Much of this site on a cupin-superfamily mannose-6-phosphate isomerase from a Chloroflexota bacterium is loop, alongside some strand, and its side chains range from greasy to charged. A nanobody must cover the nonpolar parts while making up for the water it strips from the polar ones.

Target sequence: MVTEQAVEQMPFSMKTPLLSAGNSFKHLADTSDLWMHVKVYAEGGENALHAHTTEDHAFVVLEGQATFYAGDGSTTVVGKNEGMMIPKGALYNFQSSGEGNLVMLRVGTGTEGNPYKKIGKDDRIGPDGNALPGHDPANKTGAIPGVPVPGKFFAADAPD

Starting nanobody: DVQLVESGGGLVQPGGSLRLSCAASGRIDDDYNMGWFRQAPGKAREFVVAIFQGIPYSDAVSLEGRFTISRDNAKNTVYLQINSLRPEDTAVYYCASAFGMVDPGYISESDFAYWGQGTLVTVSS

Modelled complex:
């Protein structure tokens, strides 16, 4: 609070290391209503099929390919320059399904994806409508720590 | 390729304080997510607090301001200050590290690649 002076524009860069294994994200910018990050996957994806009860999330694929899974068992392949909107309440997960790294912009409402402004635990729900607590190891099947490739970046010519 | 060594555990009275240390081999820059977990007897290991790019974060419902993480880049060391200790804080405390974050809303042990051996904190009842 003491650091806030005026409401200002917030430039950001999407330059981020590419990975030889696992996945990671870089936080780009946020407000009290929105957050943005770039996600990088050498492998893996979202965890179990789930829905965010109060938040919309959007994905734009910048490199590679993701396969999104819906609650009815259908799949959608999303490649470079394509996207997926996940409205609040929509069941989904996804996996990296192309060659090389998957790089996506992810934007969401609220604070669930903002590690610095998150308040309490989120209320993700599963296919049966029951809470899916994020600390349960069964819900973290896609979480694989990233291993950066020295000197290789998405958006390598962008500012740091 | 990162090694982590915790220290500072011990036996304390309720209401007391401890400072745990986690010394890392090699450099851990701000792109590394550094965190603390704990495992009470008979329970799963649970996330306590982490620091990424100089900013602390936790998904615990309430730590009541009793747990504070900090980082000393000159010493390549991360600390956990625990105040107002309670018997339920008795656990083995583990330091953990990974490059970047994987899922900020659901922090678990699978988000971290490198682990220390743990240091025991016992709070007498």
């Amino acid at each position: 609070m003491v650091t806030e002076q005026a409401v200002e524009q917030m430039p950001f860069s999407m330059k981020t290391p590419l990975l030889s294994a696992g996945n990671s994200f870089k936080h780009l910018a946020d407000t009290s209503d929105l957050w943005m990050h770039v996600k990088v996957y050498a492998e893996g994806g979202e965890n179990a099929l789930h829905a965010h009860t109060t938040e919309d999330h959007a994905f734009v694929v910048l490199e590679g390919q993701a396969t999104f899974y819906a609650g009815d068992g259908s799949t959608t392949v999303v490649g470079k320059n394509e996207g997926m909107m996940i409205p609040k309440g929509a069941l989904y997960n996804f996996q990296s399904s192309g060659e090389g790294n998957l790089v996506m912009l992810r934007v969401g409402t609220g604070t669930e994806g903002n590690p610095y402004k998150k308040i309490g635990k989120d209320d993700r729900i599963g296919p049966d409508g029951n809470a899916l607590p994020g600390h349960d190891p069964a819900n973290k099947t896609g979480a694989i720590p990233g291993v950066p490739v020295p000197g290789k970046f998405f958006a390598a010519d962008a500012p740091d | 390729d990162v090694q982590l060594v915790e220290s500072g555990g011990g036996l304390v009275q309720p209401g007391g304080s401890l400072r745990l240390s986690c010394a890392a081999s090699g450099r851990i820059d701000d792109d590394y997510n550094m965190g603390w977990f704990r495992q009470a007897p008979g329970k799963a290991r649970e996330f306590v607090v982490a620091i990424f790019q100089g900013i602390p974060y936790s998904d615990a419902v309430s730590l009541e301001g009793r747990f504070t993480i900090s980082r000393d880049n000159a010493k390549n060391t991360v600390y956990l200050q625990i105040n107002s200790l309670r018997p339920e804080d008795t656990a083995v405390y583990y330091c953990a590290s990974a490059f970047g974050m994987v899922d900020p809303g659901y922090i678990s042990e699978s988000d971290f690649a490198y682990w220390g051996q743990g240091t025991l904190v016992t709070v007498s009842s």

Residues are numbered sequentially along each chain, not by an antibody scheme. All structures and binding changes here are computed predictions, not observations.

The Phe52Leu and Tyr106Lys variant, built from the starting design, is predicted to be a far weaker binder. In CDR2, Phe52 originally makes a backbone hydrogen bond to target Tyr116, while in CDR3, Tyr106 lies against target Asp122, Arg124, Pro133 and Gly134. Losing both rings may cost too much surface, but the variant cannot be placed reliably, so the cause is uncertain.

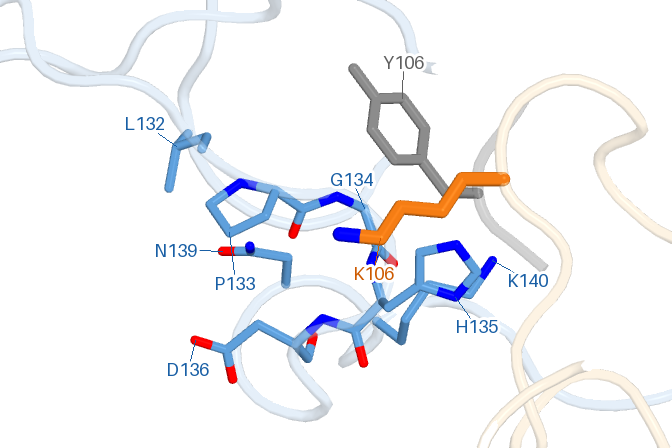
Tyr106Lys, overlaid on the earlier pose near target Pro133, Gly134 and Lys140, with the old side chain gray, the new one orange and target residues blue. The close-ups each come from a single predicted structure, whose polar contacts are dashed; the discussion ignores those that don't recur across predictions.

When Phe99His and Pro104Trp enter CDR3 of the starting design, predicted binding weakens. Phe99 covers target Pro17, Leu19 and Pro148, and the smaller, more polar histidine loses Leu19. Trp104 keeps proline's contacts and adds target Ile119, while binder Asp31 gains a salt bridge to target Lys26. These gains may not repay the poorer hydrophobic fit or the loss of proline's stiffness.

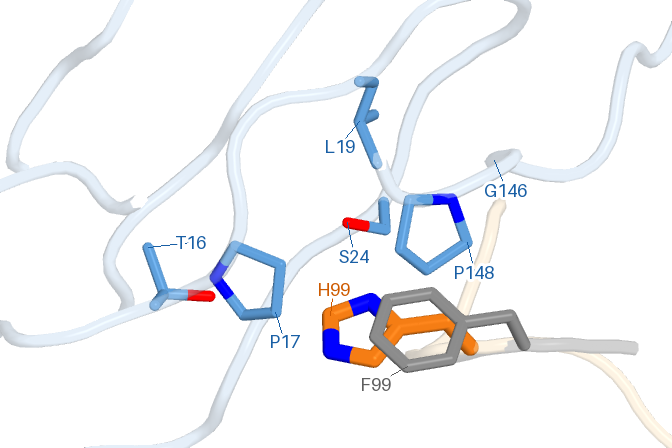
Phe99His beside target Pro17, Leu19 and Pro148.

Under Gly100Glu and Asp111Asn, both in CDR3, computed affinity falls steeply. Gly100 only grazes target Ser24, but may sit where a side chain cannot fit. Asp111 forms a salt bridge with target Lys140, which neutral asparagine cannot reproduce. No dependable structure emerges to separate these explanations.

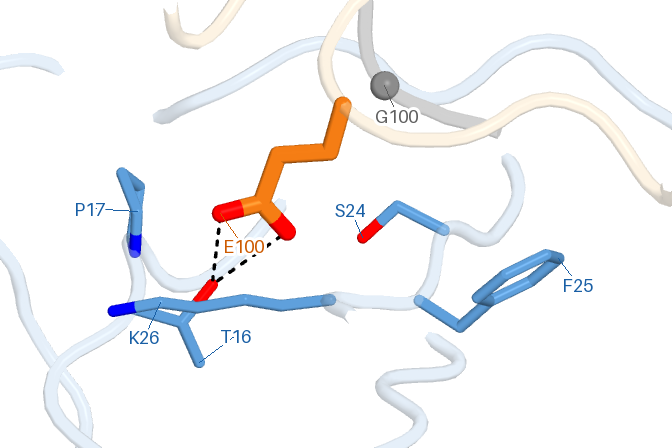
Gly100Glu near target Ser24, Phe25 and Lys26.

The variant with Phe52Ile and Ile55Leu is modelled as a severely compromised binder. Both original CDR2 residues meet target Tyr116, and where their replacements settle is unclear. The new side chains are still hydrophobic, which suggests that shape matters here too.

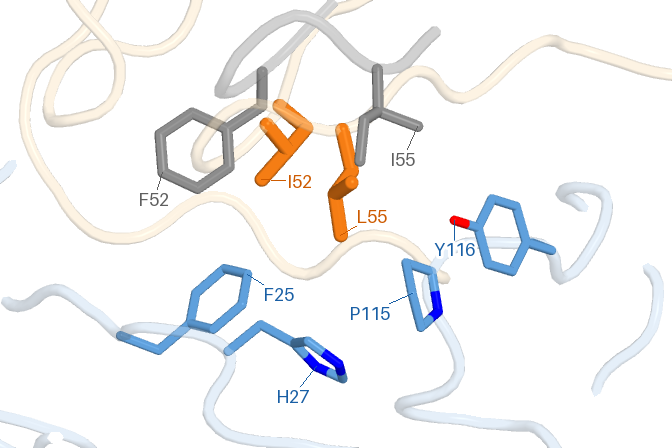
Phe52Ile and Ile55Leu with target Phe25, His27, Pro115 and Tyr116.

Against the starting design, the Asp103Glu and Ser110Arg variant loses on predicted affinity. In CDR3, Asp103 hydrogen-bonds to target Asn47 and pairs with target Arg124. Glutamate has the same charge but makes neither interaction, perhaps because it is too long. Arg110, like the serine before it, only skims the target. The nanobody also shifts, drawing its Pro104 off target Phe25 and onto Tyr116.

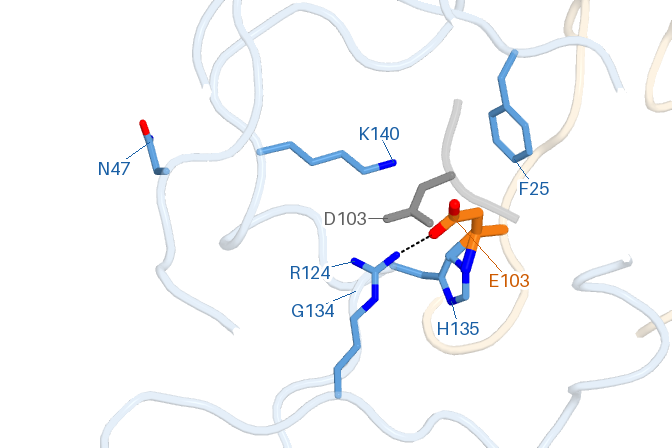
Asp103Glu near target Asn47 and Arg124.

Built from the starting design, the Ser58Tyr and Tyr106Ser variant is predicted to be the stronger binder. Ser58 in CDR2 has no lasting partner, whereas Tyr58 forms a backbone-to-backbone hydrogen bond with target Ile119. Ser106 gives up much of tyrosine's broad contact, but keeps the backbone bond to target Lys140 and adds a hydrogen bond to the backbone of target Gly134. Either new bond could explain the gain. Both replacements carry forward in the best design so far.

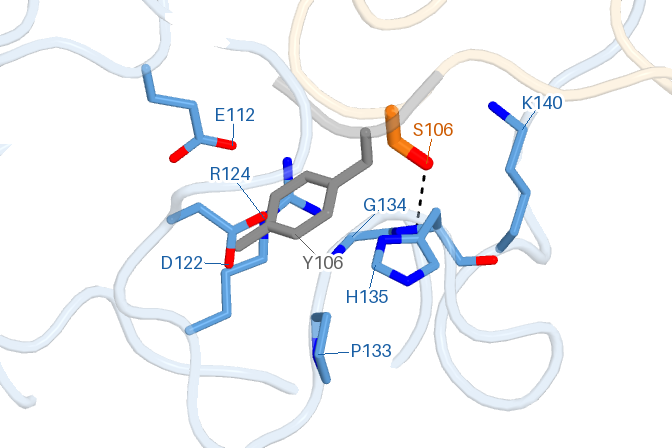
Tyr106Ser among target Arg124, Gly134 and Lys140.

When Met101Val and Ser106Asn are introduced into this new design, computed binding is greatly weakened. In CDR3, Met101 rests against target Phe25 and hydrogen-bonds through its backbone to target Ser24 and Phe25. Valine keeps the packing but loses both bonds, possibly because it branches so close to the main chain. Asn106 drops the bond to target Gly134, and binder Gln53 leaves target Lys26.

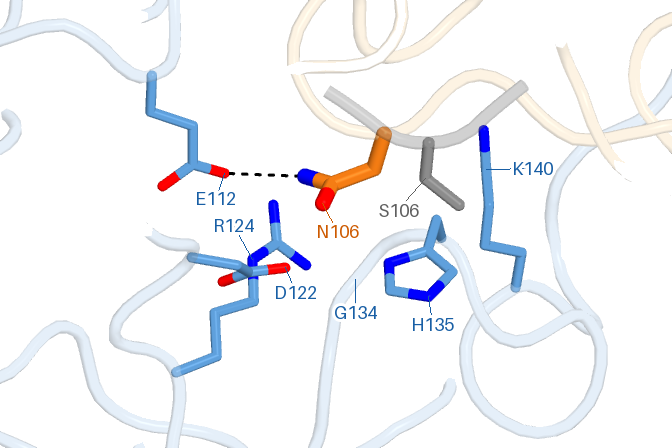
Ser106Asn near target Gly134, His135 and Lys140.

With Phe52Ile and Tyr58Glu, expected affinity moves sharply downward. In the best design so far, Phe52 lies against target Phe25, a pairing of rings that isoleucine cannot offer. Glutamate adds a charge at the position bonded to target Ile119. The variant has no trustworthy placement, though this second large loss involving Phe52Ile casts suspicion on that replacement.

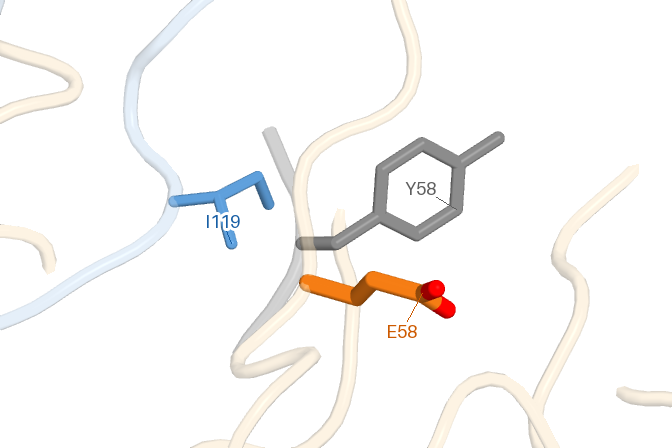
Tyr58Glu beside target Ile119.

The Tyr58Asn and Val102Ile variant behaves as a poorer binder in the prediction. Asn58 loses the bond to target Ile119, hinting that the side chain helps position the backbone. In CDR3, Val102 contacts target Asn23 and makes a backbone hydrogen bond to target Lys39, while the larger isoleucine merely brushes target Phe25. The nanobody shifts, and CDR2 loses contacts with target Phe25, Lys26 and His27.

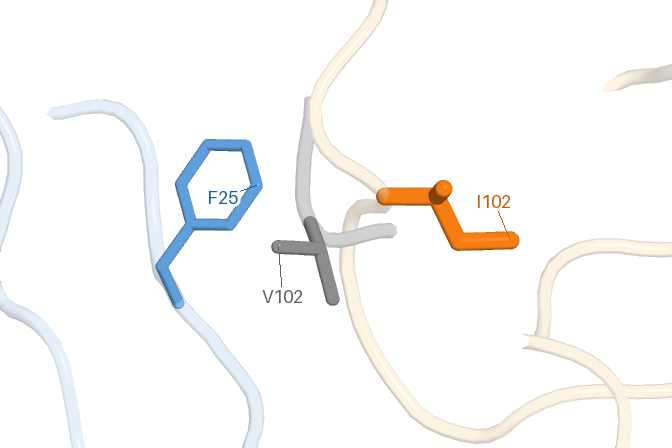
Val102Ile near target Phe25, with the old binder overlaid on the new pose.

Against the best design so far, the Asp31Asn and Ser106Glu variant roughly ties on predicted affinity. Asn31 in CDR1 sits more snugly against target Pro17 than aspartate does. Glu106 keeps the backbone bond to target Lys140 but not the bond to Gly134, and binder Val102 and Ser108 also lose contacts. Gains and losses may cancel, and neither replacement is kept.

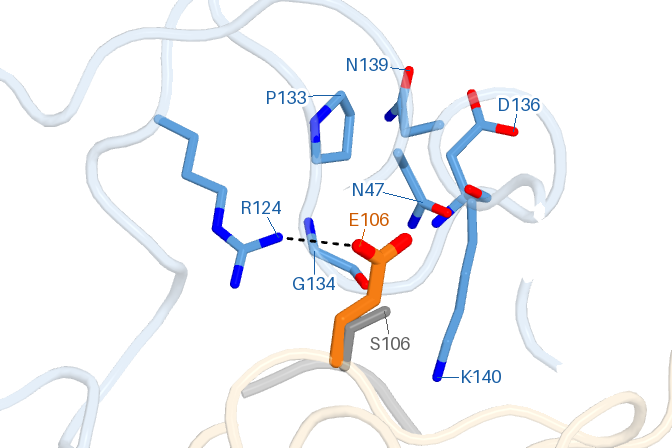
Ser106Glu near target Arg124, Gly134 and Lys140.

The Tyr58Phe and Phe99Leu variant is expected to be a much weaker binder. Phe99 now spans target Pro17, Leu19, Gly146 and Pro148, and its backbone bonds to that of Gly146. Leucine reaches only Pro148, so it seems too small for this nonpolar patch. Phe58 also loses the bond to target Ile119, so both replacements may contribute.

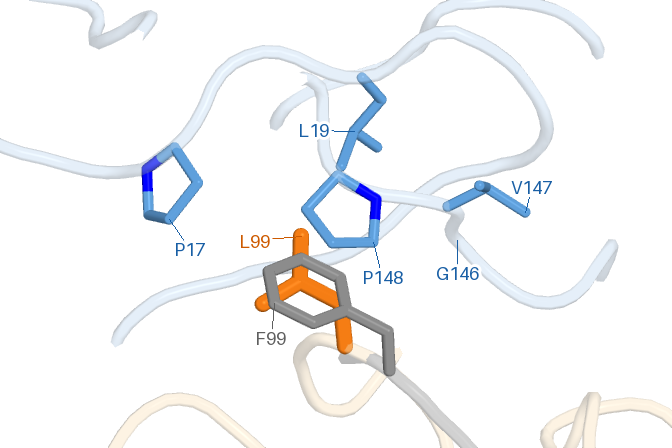
Phe99Leu with target Pro17, Leu19, Gly146 and Pro148.

Introducing Phe52Tyr and Val102Leu leaves modelled binding essentially unchanged. Tyr52 trades packing against target Phe25 for a hydrogen bond to the backbone of target His27, while Leu102 lets go of target Asn23 and Lys39. The nanobody sits differently, so this may be an alternative fit of similar quality. It is not carried forward.

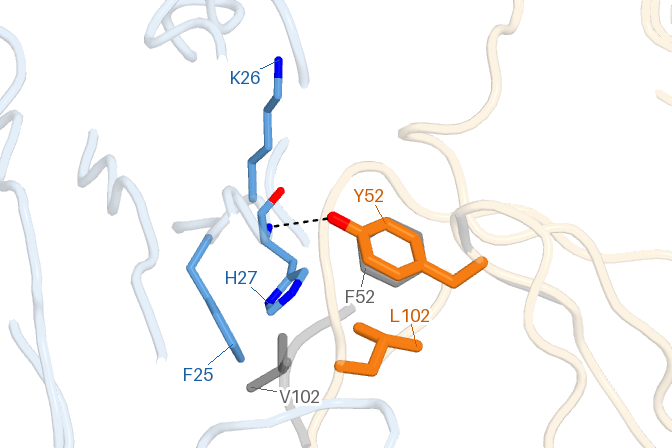
Phe52Tyr and Val102Leu near target Phe25, Lys26 and His27, with the old binder overlaid on the new pose.

Under Gly100Tyr and Ile107Tyr, predicted affinity drops a long way. The original CDR3 residues make only glancing contact, with target Ser24 and Ile119 respectively, so lost contacts hardly explain it. The rings may crowd the interface or distort the loop, but no reliable complex shows which.

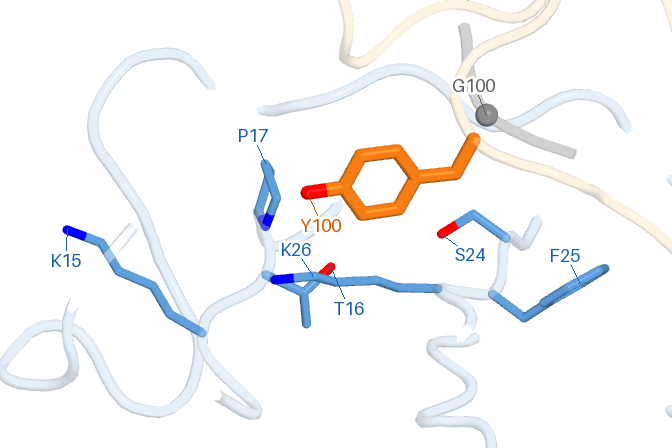
Gly100Tyr near target Pro17, Ser24 and Lys26.

The variant carrying Phe99Ile and Gly100His comes out as a heavily compromised binder in the calculation. It removes the ring spanning target Pro17, Leu19 and Pro148, and again adds bulk near target Ser24. Its placement is uncertain, as with every variant that replaces Gly100. That suggests glycine matters, although it is never changed alone.

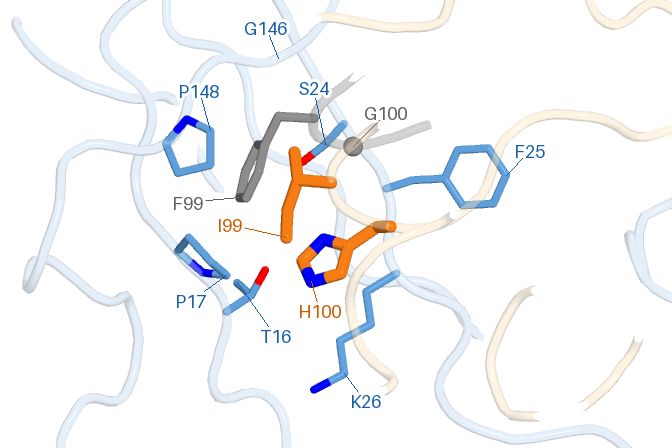
Phe99Ile and Gly100His with target Pro17, Ser24, Gly146 and Pro148.

Compared with the best design so far, the Ala98Glu and Phe112Tyr variant loses on computed affinity. In CDR3, Ala98 nestles against target Pro145, whereas glutamate hardly meets it, and Tyr112 loses phenylalanine's faint contact there. Binder Phe99 also loses its backbone bond to target Gly146. A charge beside this nonpolar stretch may unsettle the loop.

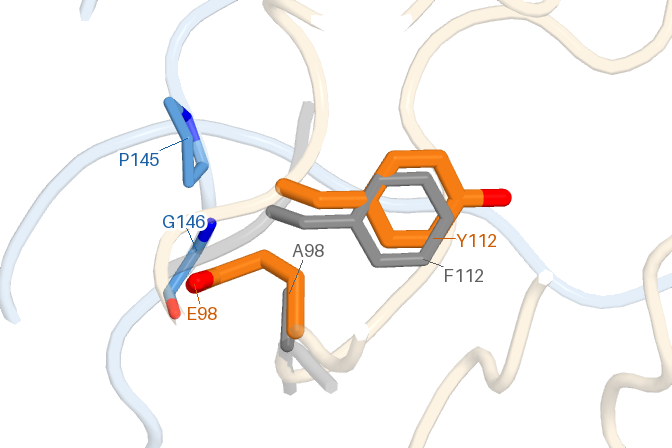
Ala98Glu and Phe112Tyr beside target Pro145 and Gly146.

The Val102Ser and Ala113Leu variant, built from the best design so far, is predicted to be the stronger binder. Ser102 retains the backbone bond to target Lys39, touches target Ala143, and hydrogen-bonds to both the backbone and side chain of target Asn23, which valine only leans against. At the end of CDR3, Leu113 reaches target Pro145, where alanine has no lasting contact. Each side chain suits its partner's polarity, so either or both may help, and both are kept.

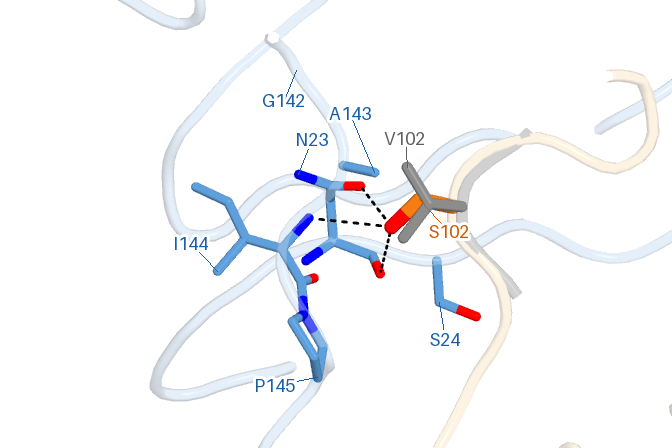
Val102Ser beside target Asn23 and Ala143.

This is the best design overall, carrying Ser58Tyr, Val102Ser, Tyr106Ser and Ala113Leu. It is predicted to bind far better than the start, with moderate confidence in the modelled interface.

Final nanobody: DVQLVESGGGLVQPGGSLRLSCAASGRIDDDYNMGWFRQAPGKAREFVVAIFQGIPYYDAVSLEGRFTISRDNAKNTVYLQINSLRPEDTAVYYCASAFGMSDPGSISESDFLYWGQGTLVTVSS

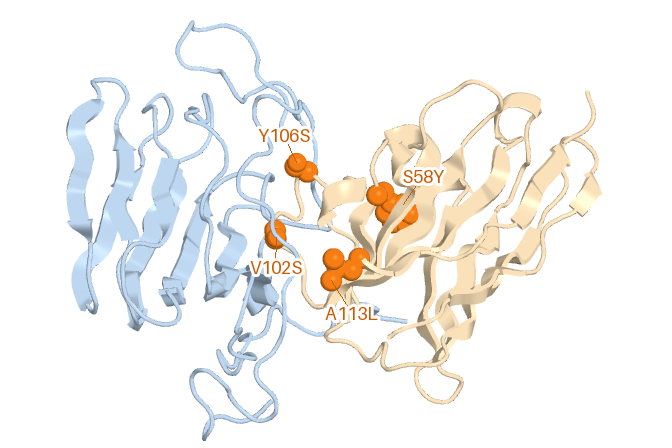
The final complex, with the target pale blue, the nanobody pale orange and side chains that differ from the start as orange spheres.

For this target, the predictions favor an interface carried mainly by CDR3, though paired replacements leave individual contributions uncertain. On the nonpolar side, they favor binder Phe99 across target Pro17, Leu19 and Pro148, Met101 and Pro104 against target Phe25, and leucine at 113 to reach target Pro145. On the polar side, they favor short side chains: serines at 102 and 106 for target Asn23 and Gly134, and aspartates at 103 and 111 for target Asn47 and Lys140. CDR2 fares best with an aromatic residue at 52 and tyrosine at 58. The replacements to avoid appear to be bulk at Gly100, smaller side chains at 99, branching near the backbone at 52 or 101, and glutamate at 98 or 103.